# Mutating an antibody Fv against a Bacteroidetes sorting domain protein

The target is the secretion system C-terminal sorting domain-containing protein from Bacteroidetes bacterium ADurb.Bin141.

Target sequence: MTVYPNPSTGKLNILFAKPIARGTIEIQSILGEKILKQNIYNRSEMVITPENISDGIYFVKVFDGNETLCRKLIIKH

Starting heavy and light chains, each numbered sequentially: VH: EVQLVESGGGLVQPGGSLRLSCAASEITISGYAMRWVRQAPGKGLEWVSDITPSGYTRYADSVKGRFSISRDNSKNTMYLQMSDLRAEDTAVYYCARLNIEVLYGMDVWGQGTTVTVSS VL: DIQMTQSPASLSASVGDRVTISCQASQDMERVVNWYQHKPGRAPKLLIFDASRLHTGVPSRFSGSGSGTHFTLTISSLQPEDIATYYCLQSSYTGVTFGGGTKVEIK

Co-folded model of the target and the binder:
């Protein structure tokens, strides 16, 4: 899984290593605050622009139906 | 020169309660995450709890359900309410500010307040 | 439930020696790793953040490296004022874990 740009000013491009039939994506701050959670249906990529996301360190967590992949994300406006 | 000052430590019996305060001066806590870290005698540093600017809280498993972190930005002060205290809670308690400019490193620490839980 | 295993627990070295302290995470997850210096009777002090970035005002003899599960703190030339206990710290959305500490002494 690739998340770019990183650092990002808010817009996230997420590229999966293989298409995900059914899964979830969650963005959560390093301090544990949940920012968003979305379902993934039959996609190899996603574009997400979280509303009102503050500067900080986050984790992008993708469950692909079998395992969870995790990527560190830096938001800096 | 001291920017964070802990207070409220002391001697308390097992099962007792204590409220710690972390007062900031010359710096603001508004807009910053804040943290409690403790050190038991002869032991290393241990994370206790943190609180975000929006009031989201986290706790170490060892204190969850017994300790409550809070903040009052208008008084520039963070608190730790400790209940059902046990001997293993005996420690020096430090407060710290997390700074996003150093990727949530604890760049400002207080000097600590001592809590002793003894019968 | 991430464990941070720090080694050695203590070491003794001469002034001018190169000192290396290691920290091993129990899981290979992306995380923020910091290093702190703690002298008895004083507040802890941030040395290194994000594994390798030197905090302002920290002497350049301190450096950090690593990623994944293995991280190191290096003091390129040990000085008398570096006598302290050093801690690694990992931060994640599940919590915060310090290593057990490494006490550094002068021979």
């Amino acid at each position: 899984m690739t998340v770019y740009p990183n650092p990002s000013t808010g817009k996230l491009n997420i590229l999966f290593a293989k298409p995900i039939a059914r899964g979830t994506i969650e963005i959560q701050s390093i301090l544990g605050e949940k920012i968003l959670k979305q379902n993934i249906y039959n996609r190899s990529e996603m574009v997400i622009t979280p509303e009102n996301i503050s500067d900080g360190i986050y984790f992008v967590k993708v469950f692909d139906g079998n395992e969870t992949l995790c990527r560190k994300l830096i938001i800096k406006h | 020169e001291v920017q964070l000052v802990e207070s409220g430590g002391g001697l308390v019996q097992p099962g007792g309660s204590l409220r710690l305060s972390c007062a900031a001066s010359e710096i603001t806590i508004s807009g910053y995450a804040m943290r409690w870290v403790r050190q038991a005698p002869g032991k290393g540093l241990e994370w206790v709890s943190d609180i975000t600017p929006s009031g989201y809280t986290r706790y170490a498993d060892s204190v969850k359900g017994r300790f409550s972190i809070s903040r009052d930005n208008s008084k520039n002060t963070m608190y730790l309410q400790m209940s059902d205290l046990r001997a293993e809670d005996t420690a020096v308690y430090y407060c710290a500010r997390l700074n996003i400019e150093v990727l949530y490193g604890m760049d400002v620490w207080g000097q600590g307040t001592t809590v002793t839980v003894s019968s | 439930d991430i464990q941070m295993t720090q080694s050695p627990a203590s070491l003794s070295a001469s002034v001018g020696d190169r000192v290396t302290i290691s920290c091993q995470a129990s899981q290979d997850m992306e995380r923020v790793v910091n290093w702190y210096q703690h002298k008895p009777g004083r507040a802890p002090k941030l040395l290194i953040f994000d594994a390798s970035r030197l905090h302002t005002g920290v002497p350049s003899r301190f450096s950090g490296s690593g990623s994944g599960t293995h991280f190191t703190l290096t003091i390129s030339s040990l000085q008398p004022e570096d006598i302290a206990t050093y801690y690694c710290l990992q931060s994640s959305y599940t919590g915060v874990t310090f290593g057990g500490g490494t006490k550094v002494e002068i021979k």

All structures here, and all judgments of whether a mutation strengthens, weakens or preserves binding, are computed rather than measured.

## Trial 1

If a variant with heavy S54L, light S92D and light Y93L were made, would it lose grip on the target? Yes, its predicted grip would loosen.

Light D92 gains a salt bridge with target K61, but light E30 loses one with target R71. Light L93 gives up the tyrosine's packing on target F59 and K61 and its backbone hydrogen bond with I30, losses that may outweigh the gains.

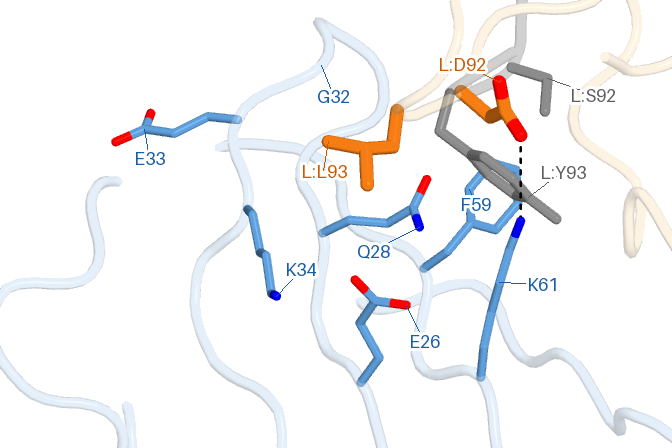
Light Y93L and S92D near target Q28, F59 and K61, with old side chains gray, new ones orange and target residues blue. The close-ups each come from a single predicted structure, whose polar contacts are dashed; the text counts only contacts that most of the models share.

## Trial 2

Do heavy Y56E, L103F and Y104W hurt binding? Yes, predicted binding suffers badly.

No reliable complex emerges. Heavy Y104 normally lies against target I30, L31, G56 and I57, with heavy L103 also on I57, so enlarging both may crowd this patch.

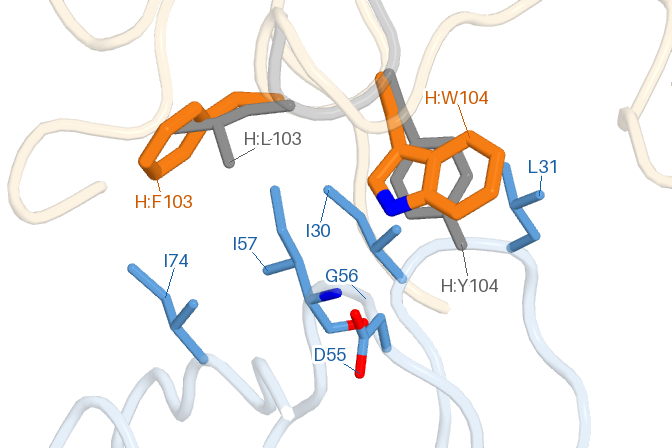
Heavy Y104W and L103F, overlaid on the earlier pose, near target I30, L31 and I57.

## Trial 3

Can heavy L98V, heavy I100T and light S91K be regarded as beneficial? No, they are predicted to be very detrimental.

The binding arrangement becomes uncertain. Lysine may bury a charge where light S91 meets target I30, while the heavy mutations shrink side chains that rest on target L31, D55 and G56.

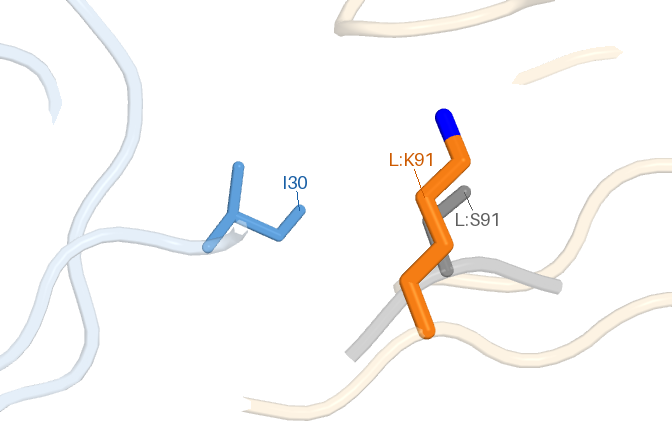
Light S91K beside target I30.

## Trial 4

Is there any binding benefit from heavy R58K, heavy Y104I and light S92T? None; they are a large predicted liability.

The variant cannot be placed with confidence. Lysine may miss heavy R58's hydrogen bond to the target L31 backbone, and isoleucine lacks heavy Y104's broad packing face.

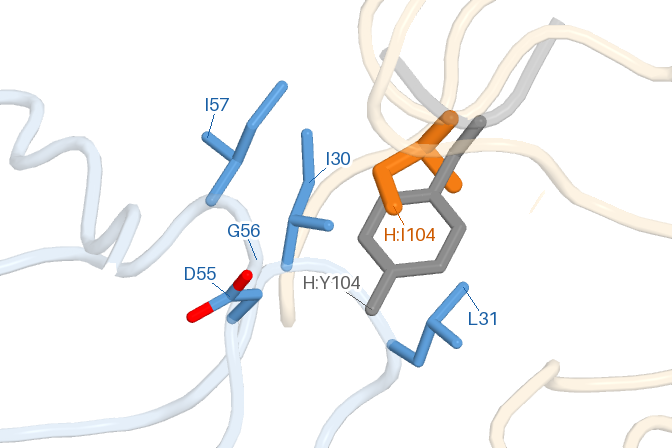
Heavy Y104I near target I30, L31, G56 and I57.

## Trial 5

Would a variant with heavy Y104Q, light E30W and light D50A lose grip? Yes, its modelled grip would loosen greatly.

The mutations remove the heavy Y104 ring and two salt bridges, light E30 to target R71 and light D50 to target K72. Any of these could explain why no dependable pose remains.

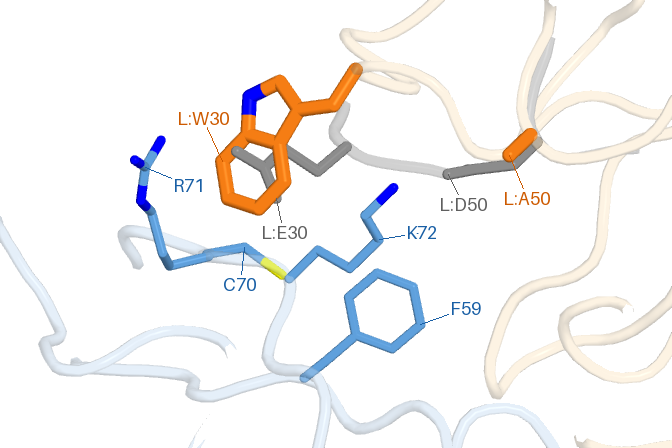
Light E30W and D50A, overlaid on the earlier pose, near target R71 and K72.

## Trial 6

Do heavy D50A, heavy L103F and light S91F hurt binding? Yes, the predicted damage is large.

Originally, heavy L103 touches target I57 and light S91 touches target I30. Two rigid rings may not fit there, though the structure is too uncertain to tell.

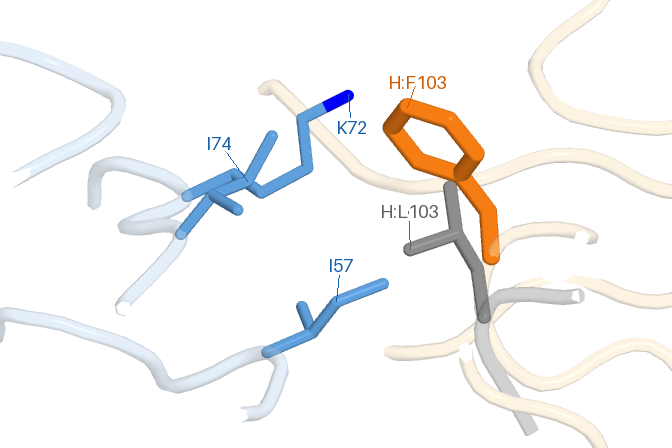
Heavy L103F near target I57, K72 and I74.

## Trial 7

Can heavy Y56F, heavy L103H and light S91M be considered beneficial? Yes, the predicted benefit is large, and all three carry forward into the best design so far.

Heavy H103 stays against target I57 and adds packing and a hydrogen bond with K72. Light M91 offers target I30 a flexible, nonpolar partner. Heavy F56 loses the hydrogen bond to the target G32 backbone but still covers G32 and E33. No single mutation can be credited.

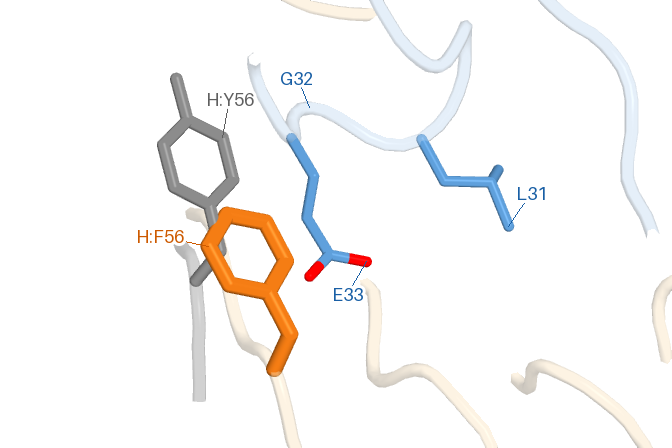
Heavy Y56F near target L31, G32 and E33.

## Trial 8

Is there any binding benefit from heavy R58D, light Y93W and light T94S? None; together they are a predicted liability.

The short heavy D58 loses arginine's hydrogen bonds to the target I30 and L31 backbone, a plausible cost. Light 93 shifts from target Q28 and G32–K34 to F59, K61 and C70, while light 94 makes no lasting contact either way.

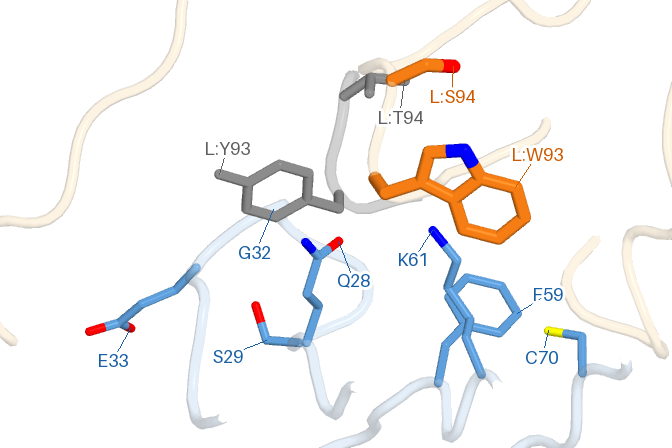
Light Y93W and T94S near target Q28, F59, K61 and C70.

## Trial 9

If heavy T52D, heavy Y104K and light M91N were introduced, would the binder lose grip? Yes, its predicted grip would loosen sharply.

No trustworthy complex results. Charged or polar groups replace side chains contacting target I30, L31 and I57, which probably cannot repay the cost of stripping away their water.

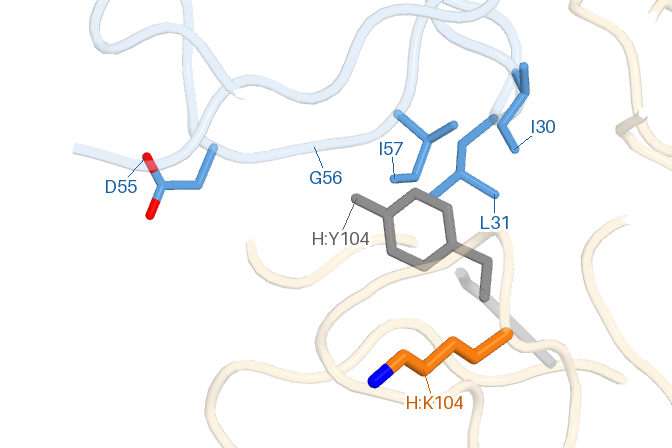
Heavy Y104K, overlaid on the earlier pose, near target I30, L31 and I57.

## Trial 10

Do heavy R58L, light M29I and light E30D hurt binding? Yes, computed binding falls steeply.

Leucine cannot supply heavy R58's hydrogen bonds to the target backbone. Light I29 only grazes target F59, where methionine packs, and light D30 keeps its bond to the target K72 backbone but loses packing there.

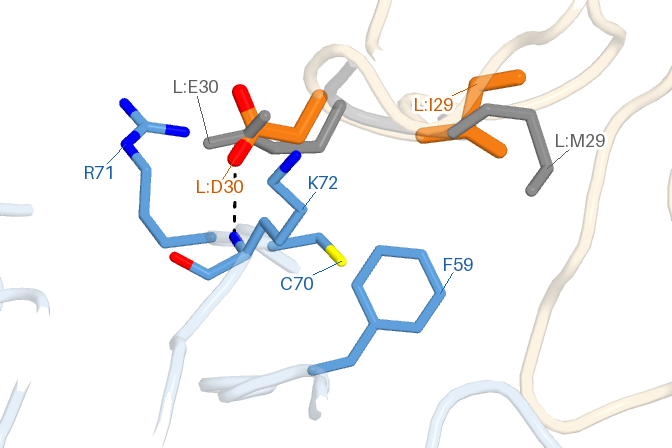
Light E30D and M29I near target F59, R71 and K72.

## Trial 11

Can light M29I, R53S and T94S be regarded as beneficial? No, they are predicted to be detrimental.

Light 53 and 94 have no stable target contact before or after. Light I29 again withdraws from target F59, a possible cause, although indirect effects cannot be excluded.

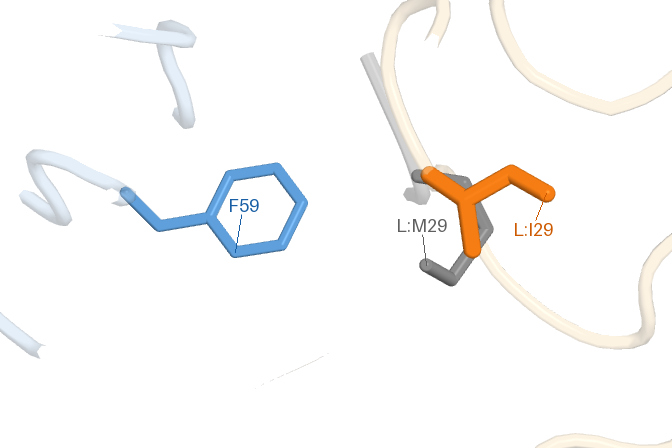
Light M29I beside target F59.

## Trial 12

Is there any binding benefit from heavy L98I, light S92G and light Y93R? None; they are a major predicted liability.

Heavy 98 and light 92 only brush the target in either form. Light R93 abandons tyrosine's contacts and brings a positive charge close to target K61, suggesting repulsion.

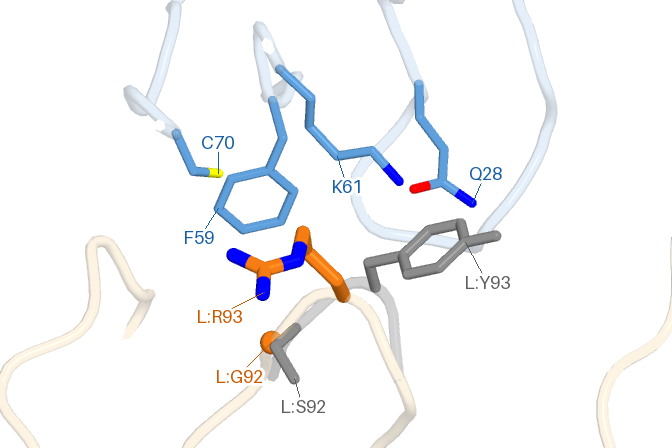
Light Y93R and S92G near target Q28, K61 and C70, with the old binder overlaid on the new pose.

## Trial 13

Would a variant with heavy D50N, light D28N and light D50S lose grip? Yes, its grip is expected to loosen.

Of the three acids, only light D50 forms a salt bridge to the target, at K72. Serine loses it, and heavy H103 also releases that lysine, which may explain the decline.

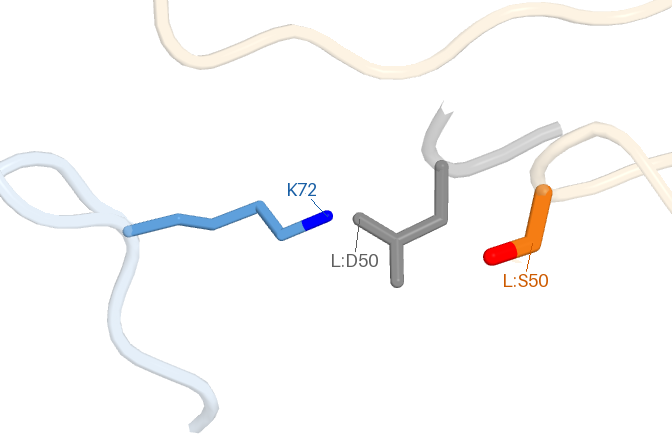
Light D50S beside target K72.

## Trial 14

Do heavy Y104A, light D28R and light Y93S hurt binding? Yes, predicted binding is much weaker.

Heavy A104 still reaches target I30 and I57 but no longer L31 or G56. Light S93 hydrogen-bonds to target Q28 and K61, apparently too little to replace two aromatic rings. Light R28 finds no steady partner.

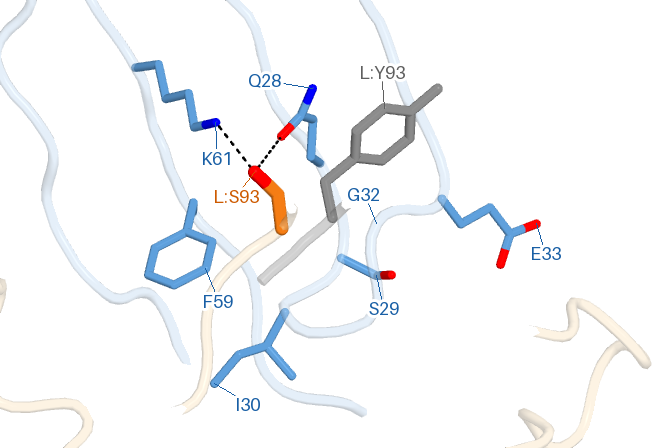
Light Y93S near target Q28, G32, E33 and K61.

## Trial 15

Can heavy Y104G, light D28G and light D50N be considered beneficial? No, their computed effect is detrimental.

Heavy G104 merely skims target I57, and light N50 trades the salt bridge with target K72 for a hydrogen bond. The contacts do not explain why this variant suffers less than the one with heavy A104.

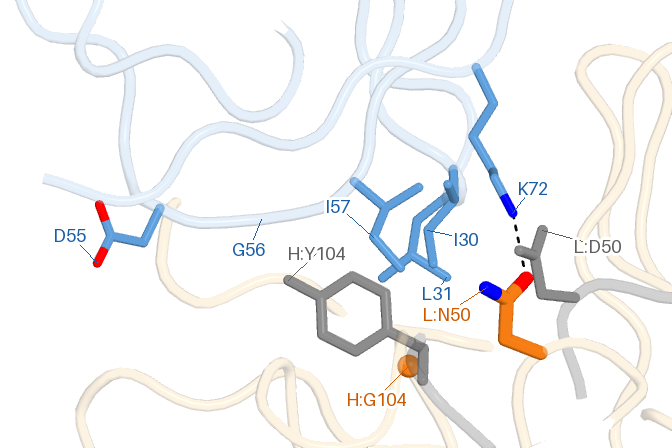
Heavy Y104G and light D50N near target I30, L31, I57 and K72.

## Trial 16

Is there any binding benefit from heavy T52H, light M91V and light S92M? None; the predicted penalty is severe.

The pose is unresolved. Histidine may crowd target L31 where heavy T52 sits, and branched valine may fit target I30 less well than light M91 does.

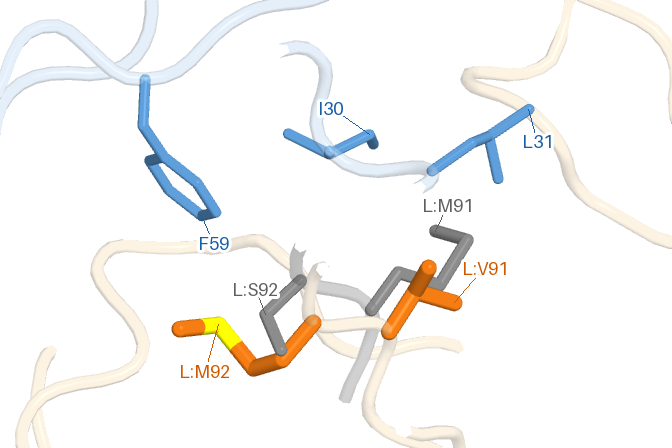
Light S92M and M91V near target I30, L31 and F59.

## Trial 17

If heavy T52A, light R31G and light Y93W were introduced, would the binder lose grip? No, its predicted grip would tighten, and all three are kept.

Light W93 leaves tyrosine's contacts with target G32–K34 to spread across E26, Q28, F59, K61 and C70, and its backbone hydrogen-bonds to Q28. Heavy A52 eases off target L31 as heavy A33 gains contact there, and heavy S54 bonds to target E33. Light G31 scarcely meets the target.

Light Y93W also appears in the unsuccessful trial 8, so its companions matter, perhaps because heavy R58 survives here.

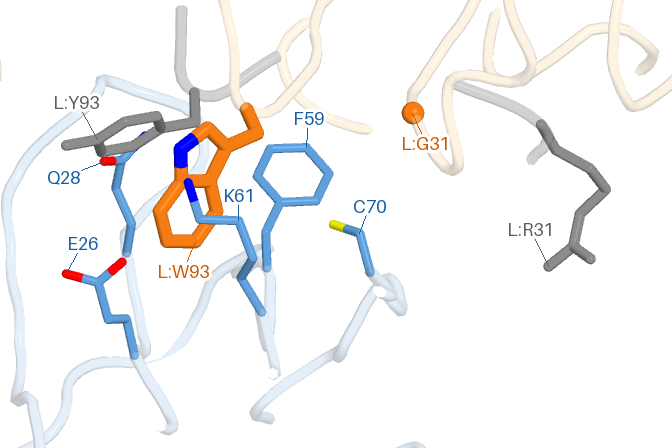
Light Y93W and R31G near target Q28, F59, K61 and C70, with the old binder overlaid on the new pose.

## What the target wants

The best design overall comes from trial 17 and is predicted to bind far better than the start. It carries heavy T52A, Y56F and L103H with light R31G, S91M and Y93W.

Final sequences: VH: EVQLVESGGGLVQPGGSLRLSCAASEITISGYAMRWVRQAPGKGLEWVSDIAPSGFTRYADSVKGRFSISRDNSKNTMYLQMSDLRAEDTAVYYCARLNIEVHYGMDVWGQGTTVTVSS VL: DIQMTQSPASLSASVGDRVTISCQASQDMEGVVNWYQHKPGRAPKLLIFDASRLHTGVPSRFSGSGSGTHFTLTISSLQPEDIATYYCLQMSWTGVTFGGGTKVEIK

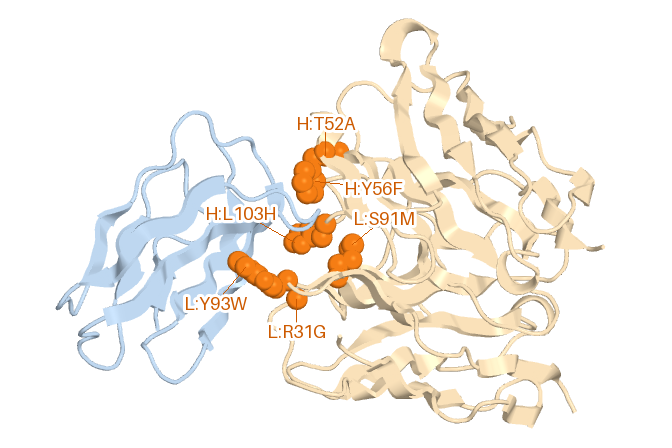
The final complex, with the target pale blue, the binder pale orange and mutated side chains as orange spheres.

The predictions favor covering target I30, L31 and I57 with tyrosine at heavy 104, methionine at light 91 and histidine at heavy 103. They also favor aromatic faces: phenylalanine at heavy 56 over target G32 and E33, and tryptophan at light 93 over target Q28, F59 and K61. The polar anchors are heavy R58, bonding to the target I30–L31 backbone, and the acids light E30 and D50, holding target K72 by backbone and side chain respectively.

Because mutations come in groups, individual preferences remain inferences. Still, the predictions argue against replacing heavy Y104 or R58, neutralizing light D50, putting phenylalanine at heavy 103 or light 91, adding charge against the nonpolar patch, or placing arginine beside target K61.